Mutating an antibody Fv against a bacterial carboxymuconolactone decarboxylase-like domain

The surface this antibody covers is largely helical. At its centre, a helix ends in a lysine, a methionine and a phenylalanine, then runs into an acidic loop. Neighbouring helices add further polar and aromatic side chains, so the site mixes greasy patches, charges and exposed backbone.

Target sequence: MLTYKIYNEETAPEYAKETLKGYTKKYGFIPNVMGVAAESQAALETYTNAVEVLGNSTLTPAEQQVLYLTVSYENECKYCVAAHTTVGKMFEVNDEVLNDLRNGKEVKDSKLNELIKFTRLVVKNRGRVNAEQVNAFIEAGYSKGNIFDVITVVATKTISNYINHIVETPVDNAFEANLWQGK

Starting antibody: VH: EVQLVESGPALVKPTQTLTLTCSFSGFSLSSGRNYFSWIRQPPGKALEWLALILIDDPGDYITYSSSLKTRLTISKDTSKSQVVLTMTNMDPVDTATYYCARKKGVVTYDGEPEFLWGRGTLVTVSS VL: QPVLTQPPSASGTPGQRVTISCSGSSSKVGGYEPSWYQQVPGTAPKLLIYGSSNRPSGVPDRFSGSKSATSASLAISGLQSEDEADYYCAARDVSFIAKYVFGGGTKLTVL

Predicted structure:
Amino acid sequence: MLTYKIYNEETAPEYAKETLKGYTKKYGFIPNVMGVAAESQAALETYTNAVEVLGNSTLTPAEQQVLYLTVSYENECKYCVAAHTTVGKMFEVNDEVLNDLRNGKEVKDSKLNELIKFTRLVVKNRGRVNAEQVNAFIEAGYSKGNIFDVITVVATKTISNYINHIVETPVDNAFEANLWQGK
Amino acid sequence: EVQLVESGPALVKPTQTLTLTCSFSGFSLSSGRNYFSWIRQPPGKALEWLALILIDDPGDYITYSSSLKTRLTISKDTSKSQVVLTMTNMDPVDTATYYCARKKGVVTYDGEPEFLWGRGTLVTVSS
Amino acid sequence: QPVLTQPPSASGTPGQRVTISCSGSSSKVGGYEPSWYQQVPGTAPKLLIYGSSNRPSGVPDRFSGSKSATSASLAISGLQSEDEADYYCAARDVSFIAKYVFGGGTKLTVL
Repeated sequence: MLTYKIYNEETAPEYAKETLKGYTKKYGFIPNVMGVAAESQAALETYTNAVEVLGNSTLTPAEQQVLYLTVSYENECKYCVAAHTTVGKMFEVNDEVLNDLRNGKEVKDSKLNELIKFTRLVVKNRGRVNAEQVNAFIEAGYSKGNIFDVITVVATKTISNYINHIVETPVDNAFEANLWQGK
Repeated sequence: EVQLVESGPALVKPTQTLTLTCSFSGFSLSSGRNYFSWIRQPPGKALEWLALILIDDPGDYITYSSSLKTRLTISKDTSKSQVVLTMTNMDPVDTATYYCARKKGVVTYDGEPEFLWGRGTLVTVSS
Repeated sequence: QPVLTQPPSASGTPGQRVTISCSGSSSKVGGYEPSWYQQVPGTAPKLLIYGSSNRPSGVPDRFSGSKSATSASLAISGLQSEDEADYYCAARDVSFIAKYVFGGGTKLTVL
């Protein structure tokens, strides 16, 4: 069985050191998935940059956490469900929403629910959605740009979700309060 | 009656460590999310956010101002109903009124969060 | 230096509507769930608006908030003499987890 290093600011390859320092600033520590991802410059930088530019989206930070959790649920990533539940609380996503997402349920807020439904369709159908499904998303108040923001989130979370599947990344202490046992 | 009371030294010498305590009463920390922040305001100047602790069973989350992170520690003491801020290497520019603020809960379908600020405590840093 | 920009002062006469702006340098700083605080000199700040447009219980409905992608606005209708105070916007810095930024403040004078 291959073992994988969890890099930190001192042990990481030179190309990763500044990026990992950024995670320490952002979270107060380096999430284990990012420490592992530092094995690949492409994986670490692509994920980090994608999350950074998603900050320019009209999707709010809370909505983005909801999406990260939704995609991670669909991809069955225990690490990322725990992480995004914890971070969702920091972005003030309420517990009813977090619990619904962790159980694959619809949420009460009709607009947010349309975001979640569309994202689930994109993940499950590998991007194949029909005109009626797209129209429902737009009519809920999301833009055409948000369609591509959802795709960007799916791609970004696939990087971390799949790394965690291969590595079996241990859940950080900061996220242990929100462990998830799977679907 | 729900209250937040800041306490700590009124005078601190340069290079010393400041310890501030936010004592709370009238509620229990085990009853949902509590976001405690420390904020300061130098005399005649703008508010500056320092640190936050989210106290939420089963776990807590802590974050700090980026510029002051190396000098700050926030913690809780549930047995004493306190949130504590420690700030190292004090300098005269750190003279300010220090506030503790609390947000309980988040927006839900049927509810709104509760907000409370303490009255503040003036800390002067001088030799 | 503050990341949120407010005008340093504003003024109006009783009964008028006054708007105070708060703009960030990017959507990463200024656009996420802004809040507004009123501070009467010598007192602690009081929350007027949270989550862009929500009023806590006890805040009069003549205070209202709105936002765009990179900015926020506080409106005070039916201006009263007791509204003379300092007003601060605050928002999350979306480049970080749960970090907050305050604007520089606006001194409102009621003429």

HC and LC denote the antibody's heavy and light chains, and numbering is sequential along each chain. All structures and mutation effects here are inferred by computation, not measured. Each candidate is built on and compared with the parent sequence, the best design so far.

1. Together, HC p.Leu54Tyr, p.Val106Thr and p.Thr108Ala seem to hurt predicted binding badly. In the parent, Leu54 of CDR-H2 rests against target Lys89 and Met90. In CDR-H3, Val106 lies against target Glu92 and Asn94, while Thr108 only grazes Asn94. The candidate cannot be placed reliably on the target, so its contacts are unknown and no single mutation can be blamed.

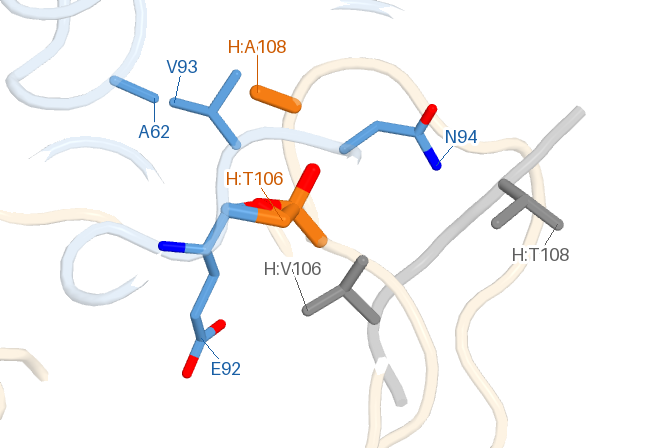
HC p.Val106Thr and p.Thr108Ala with target Glu92, Val93 and Asn94, with old side chains in gray, new ones in orange and target residues in blue. Each close-up shows one of several predicted models, with close polar atoms joined by dashes; some don't hold up in repeat predictions, and the text doesn't count them.

2. Relative to the parent, HC p.Leu54Gln makes the predicted interaction much weaker. Again no dependable binding arrangement emerges. Leucine offers a compact hydrocarbon surface to target Met90 and Lys89, whereas glutamine brings an amide that needs hydrogen-bond partners. The position probably favors a modest nonpolar side chain, which would also fit the previous result with the bulkier, more polar tyrosine.

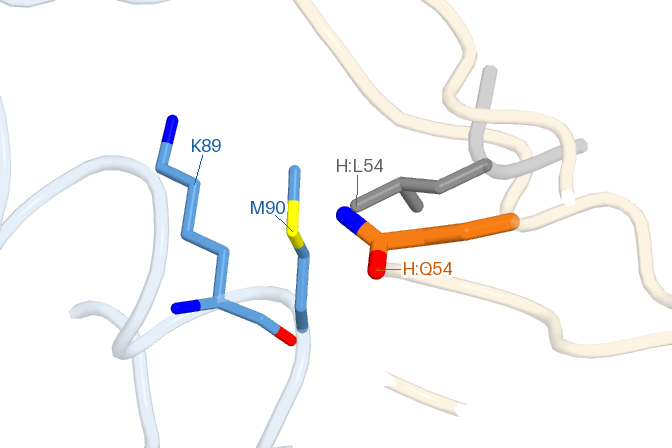
HC p.Leu54Gln with target Lys89 and Met90.

3. The next model combines HC p.Arg33Ile, HC p.Tyr109Glu and LC p.Arg92Leu, and predicted binding is severely impaired. In the parent, HC Arg33 of CDR-H1 hydrogen-bonds to the backbone of target Lys89 and Val93 and pairs with Asp95. LC Arg92 of CDR-L3 bonds to the target Met90 backbone and pairs with Glu92. HC Tyr109 lies against target Glu96, Lys108 and Asp109. The candidate's placement is uncertain, but removing arginines and adding a glutamate plausibly suits this acidic surface poorly.

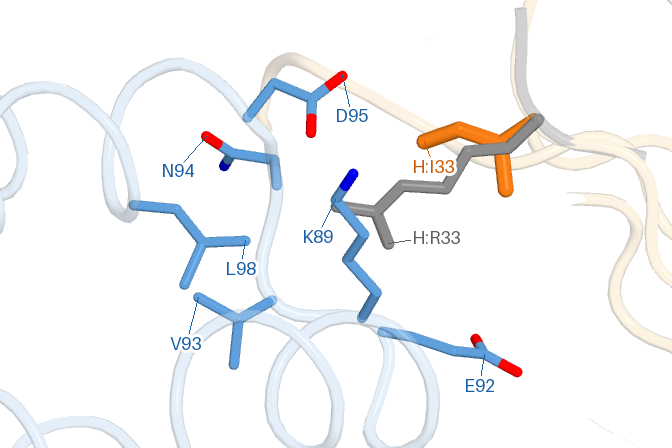
HC p.Arg33Ile, laid onto the parent's pose, with target Lys89, Val93 and Asp95.

4. With HC p.Asp56Tyr, p.Val106Ala and p.Tyr109Lys, the complex is predicted to be far looser than the parent's. Asp56 in CDR-H2 forms a salt bridge with target Lys89, which tyrosine cannot keep. Alanine offers less surface than Val106, and lysine lacks the ring that Tyr109 spreads against the target. With no trustworthy model of the complex, these costs cannot be separated.

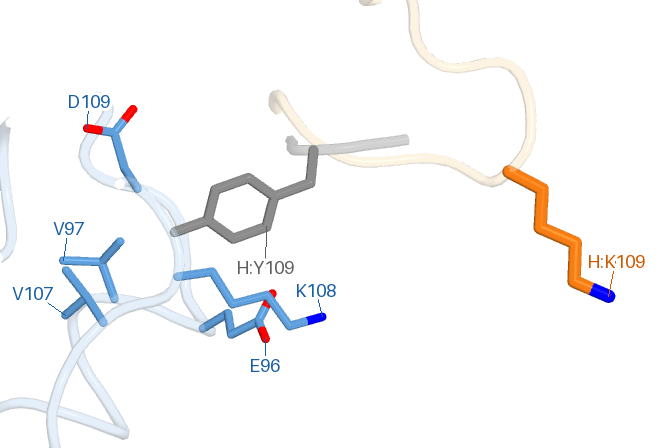
HC p.Tyr109Lys, laid onto the parent's pose, with target Glu96, Lys108 and Asp109.

5. Judged against the parent, HC p.Arg33Asn confers greatly diminished predicted binding. The antibody finds no convincing position on the target. Asparagine can donate hydrogen bonds, but it is short and neutral. Arginine's reach and charge probably both matter for engaging the backbone at the helix end along with target Asp95, and isoleucine in candidate 3 lacks them too.

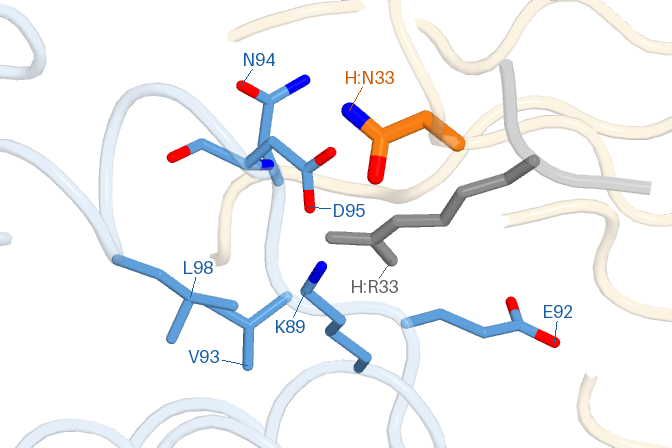
HC p.Arg33Asn with target Lys89, Val93 and Asp95.

6. The combination of HC p.Tyr35Arg, HC p.Tyr109Met and LC p.Tyr100His is expected to leave the antibody far less able to bind. In the parent, HC Tyr35 hydrogen-bonds to the target Lys89 backbone and leans against Glu92, while LC Tyr100 bonds to Glu92. HC Tyr109 bonds to the backbone of target Lys108 and Asp109. None of the replacements reproduces tyrosine's ring and hydroxyl, but the complex is too uncertain to show which loss matters.

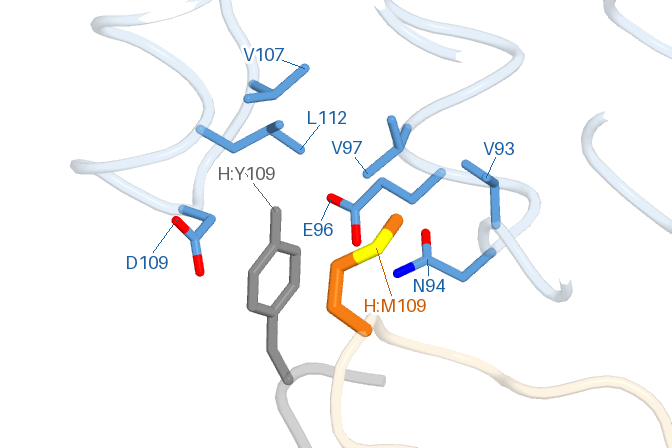
HC p.Tyr109Met, laid onto the parent's pose, with target Glu96, Val97 and Asp109.

7. LC p.Val94Ser seems to help predicted binding. Val94 in CDR-L3 touches target Pro61, whereas serine makes no lasting contact. Elsewhere, HC Thr108 settles against target Asn94, and HC Tyr109 loses its bond to the Asp109 backbone. These contacts do not clearly explain the gain, though a small polar residue may let the loop sit more comfortably. This candidate becomes the parent.

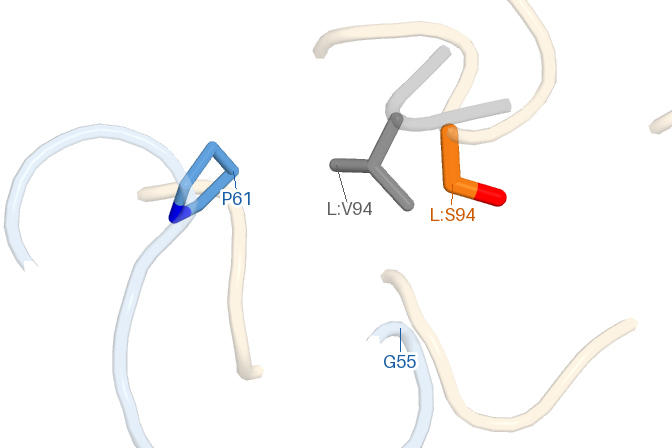
LC p.Val94Ser with target Gly55 and Pro61.

8. Compared with the new parent, LC p.Arg92Ser makes the predicted interaction much weaker. Arg92 hydrogen-bonds to the target Met90 backbone, lies against Phe91 and forms a salt bridge with Glu92. Serine is probably too short for any of these roles, and the candidate yields no reliable complex.

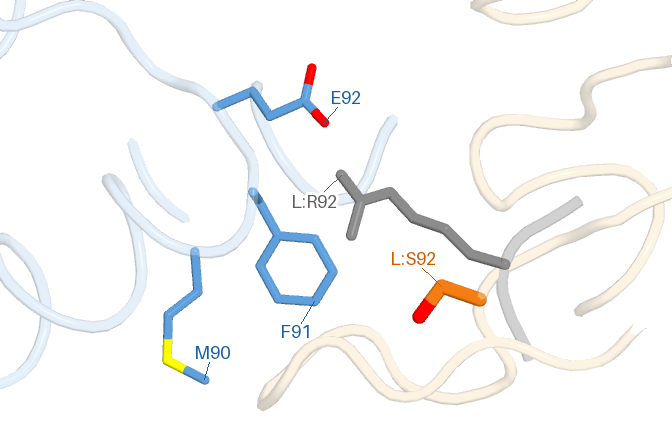
LC p.Arg92Ser with target Met90, Phe91 and Glu92.

9. Modeled together, HC p.Tyr35Trp, HC p.Pro58Asn and LC p.Arg92Ile appear to impair binding severely. HC Trp35 covers target Lys89, Met90 and Glu92 but loses tyrosine's backbone hydrogen bond. HC Asn58 touches target Ala177, as proline did. LC Ile92 keeps contact with target Phe91 but gives up the Met90 bond and Glu92 salt bridge. CDR-H3 also rearranges its contacts. Added nonpolar surface apparently cannot replace the polar links, although no mutation is isolated.

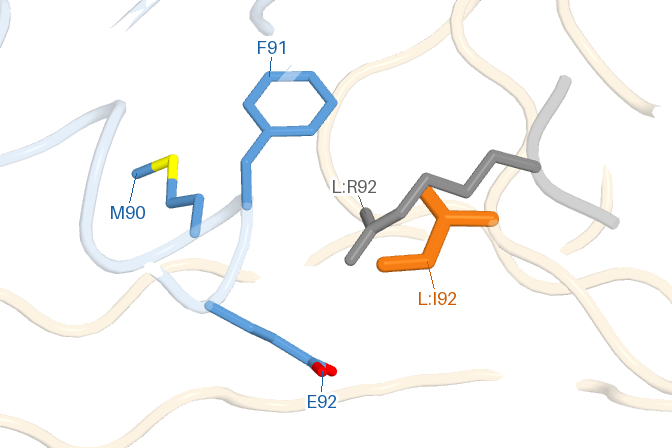
LC p.Arg92Ile with target Met90, Phe91 and Glu92.

10. LC p.Ile97Arg is predicted to bind more loosely than the parent. Ile97 in CDR-L3 nestles among target Tyr27, Val87, Met90 and Phe91. Arginine keeps only Tyr27, adding a hydrogen bond to its backbone, while LC Tyr100 loses its bond to target Glu92. A charged side chain seems a poor trade for filling this hydrophobic patch.

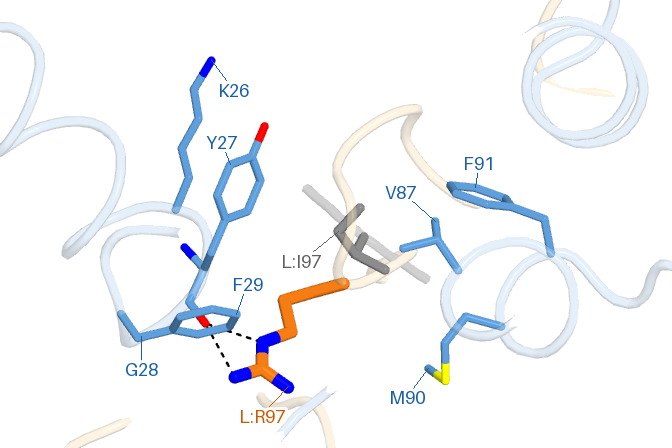
LC p.Ile97Arg with target Tyr27, Val87, Met90 and Phe91.

11. Judged against the parent, LC p.Ala98Pro confers improved predicted binding. Both residues touch target Met90, but the antibody shifts. HC Asp56 now nestles against target Lys89, HC Thr108 reaches Leu112 and LC Glu33 meets Pro61. Meanwhile, HC Leu54 leaves target Lys89 and CDR-H3 loses contacts with Asn94. Proline restricts the backbone and may hold CDR-L3 in a favorable shape. The mutation is carried forward.

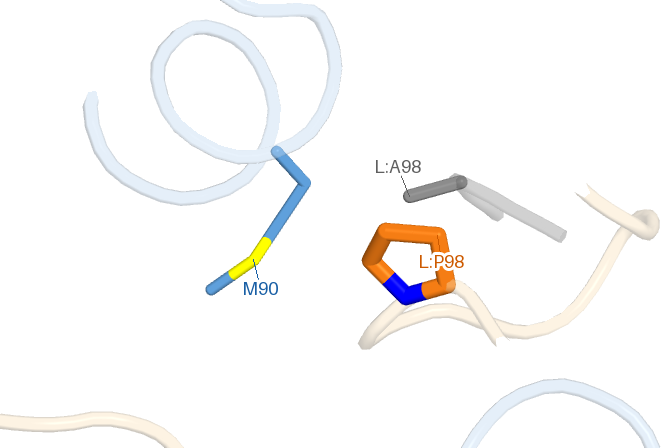
LC p.Ala98Pro with target Met90.

12. A candidate with HC p.Val106Thr, HC p.Glu112Thr and LC p.Lys28Asn is expected to be much less able to bind. HC Thr106 gives up valine's contact with target Glu92 and only skims Asn94. HC position 112 has no persistent contact before or after. In CDR-L1, Asn28 loses lysine's salt bridge and backbone hydrogen bond to target Glu52. That is a plausible cause, but the threonines may contribute.

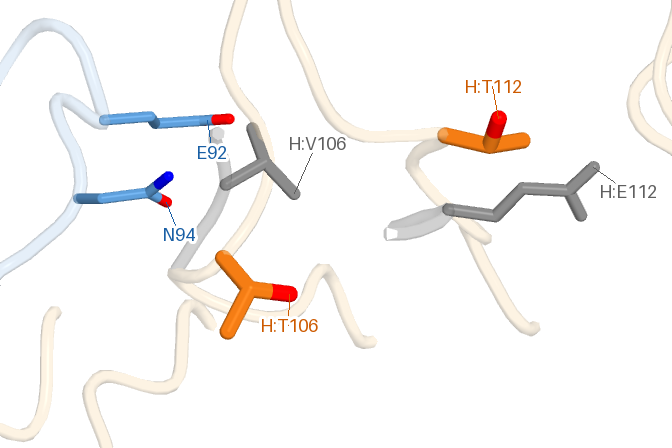
HC p.Val106Thr and p.Glu112Thr with target Glu92 and Asn94.

13. Together, HC p.Asp56Tyr, HC p.Thr108Asp and LC p.Ser94Phe seem to hurt predicted binding greatly. HC Tyr56 reaches target Ala177 and hydrogen-bonds to Asn178, but forfeits the Lys89 salt bridge. HC Asp108 lands beside the like-charged target Glu96, and LC Phe94 only brushes Lys26 and Phe91. HC Tyr35, Lys103 and Val106 all stop resting against target Glu92. Poorer charge matching and that disruption may outweigh the new contacts.

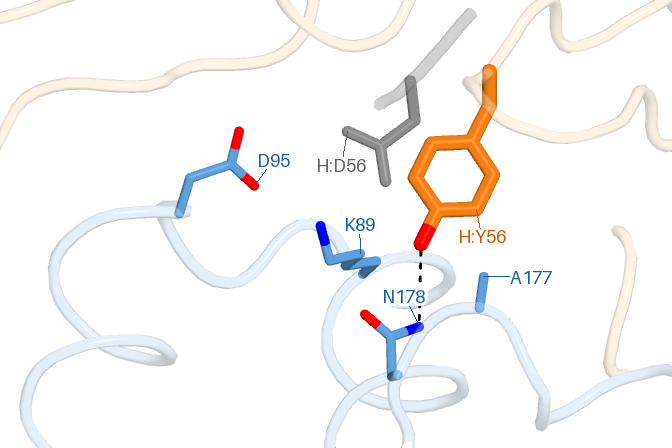
HC p.Asp56Tyr with target Lys89, Asp95, Ala177 and Asn178.

14. Relative to the parent, LC p.Arg92Leu makes the predicted interaction weaker. In this parent, arginine bonds to the target Met90 backbone and lies against Phe91. Leucine only grazes Phe91 and Glu92, and the antibody shifts, pulling HC Leu54 off Met90. Serine, isoleucine and leucine all lack arginine's long reach to the backbone, which probably makes that hydrogen bond important.

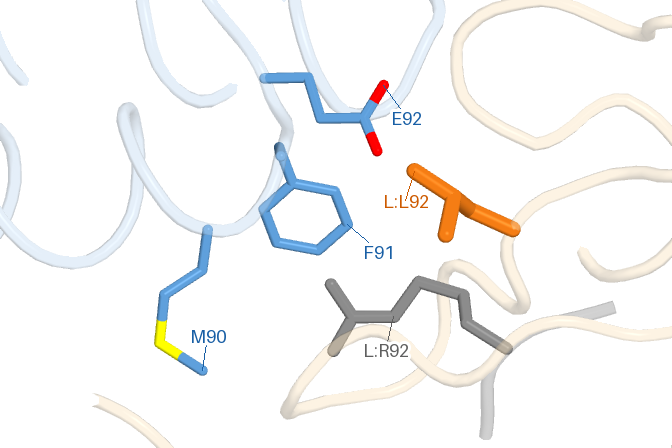
LC p.Arg92Leu with target Met90, Phe91 and Glu92.

15. Here the model carries HC p.Gly32Ala, HC p.Pro58Lys and LC p.Gly31Arg, and binding appears to be enhanced. HC Ala32 loses glycine's faint touch on target Asp95. HC Lys58 trades proline's contact with target Ala177 for glancing ones with Lys89, Ala177 and Asn178. LC Arg31 in CDR-L1 lies over target Gly55, hydrogen-bonds to Asn56 and the Glu52 backbone, and forms a salt bridge with Glu52. This candidate alone cannot apportion the credit, and all three mutations enter the parent.

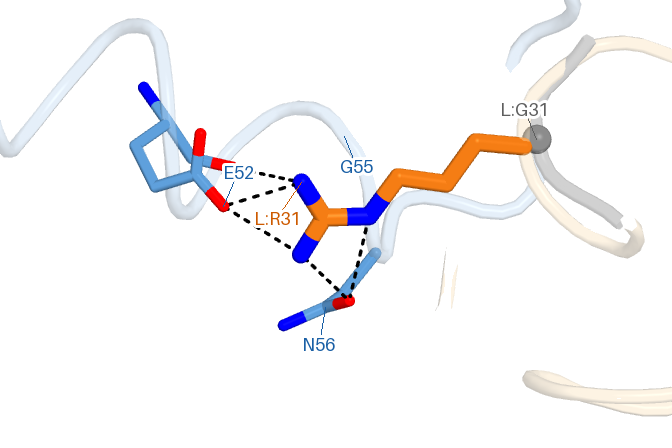
LC p.Gly31Arg with target Glu52, Gly55 and Asn56.

16. The reversion LC p.Arg31Gly is predicted to bind about as well as the parent. The arginine's contacts with target Glu52, Gly55 and Asn56 all disappear, so they apparently add little, perhaps because water competes for these polar groups. The preceding gain therefore more likely comes from HC Ala32, HC Lys58 or both, though their contacts do not explain it. The parent stays, with Arg31.

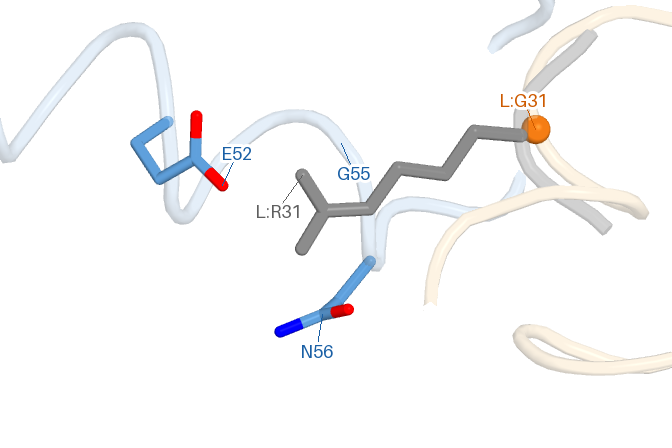
LC p.Arg31Gly with target Glu52, Gly55 and Asn56.

17. Judged against the parent, the set of HC p.Tyr35Asn, HC p.Val106Ile and LC p.Pro98Ile confers sharply diminished predicted binding. HC Asn35 hydrogen-bonds to target Glu92 but no longer reaches the Lys89 backbone. HC position 106 stays marginal. LC Ile98 still touches target Met90, yet LC Ile97 loses Met90 and LC Phe96 loses Ala174. Losing tyrosine's reach and proline's rigidity could each contribute.

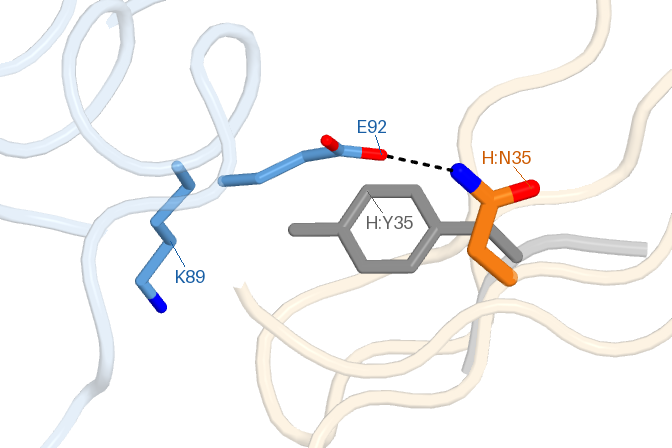
HC p.Tyr35Asn with target Lys89 and Glu92.

The best design is candidate 15, which carries HC p.Gly32Ala and p.Pro58Lys with LC p.Gly31Arg, p.Val94Ser and p.Ala98Pro. Its interface is modeled with confidence, and it is predicted to bind far better than the starting antibody.

Final sequence: VH: EVQLVESGPALVKPTQTLTLTCSFSGFSLSSARNYFSWIRQPPGKALEWLALILIDDKGDYITYSSSLKTRLTISKDTSKSQVVLTMTNMDPVDTATYYCARKKGVVTYDGEPEFLWGRGTLVTVSS VL: QPVLTQPPSASGTPGQRVTISCSGSSSKVGRYEPSWYQQVPGTAPKLLIYGSSNRPSGVPDRFSGSKSATSASLAISGLQSEDEADYYCAARDSSFIPKYVFGGGTKLTVL

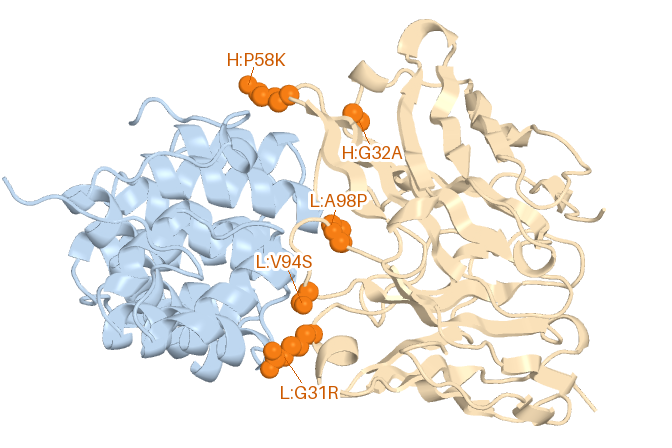
The final complex, with the target in pale blue, the antibody in pale orange and side chains that differ from the start as orange spheres.

Against this target, the predictions favor long hydrogen-bond donors around the helix end and acidic loop from Lys89 to Asp95. Arginines at HC 33 and LC 92 have the clearest support, since single replacements fare poorly at both. HC Tyr35 bonds to the target backbone here, while HC Asp56 and Lys103 pair with target Lys89 and Glu92. HC Tyr109 covers target Val97 and Leu112 nearby. These four look worth keeping, although none is mutated alone.

Around target Met90, the predictions favor nonpolar side chains: HC Leu54 and Tyr61, and LC Ile97 and Pro98. In the final model, LC Phe96, itself untested, spans the patch that includes target Tyr27, Phe29, Val87 and Phe175. Serine at LC 94 and proline at LC 98 are preferred over the starting residues, possibly for loop shape, and HC Ala32 and Lys58 are best kept as a pair.

The predictions argue against shortening the two central arginines, placing polar or charged groups on the Met90 patch and, more tentatively, adding acids near target Glu96. They also caution against judging by contacts alone, since an arginine as well connected as LC Arg31 can leave predicted binding essentially unchanged.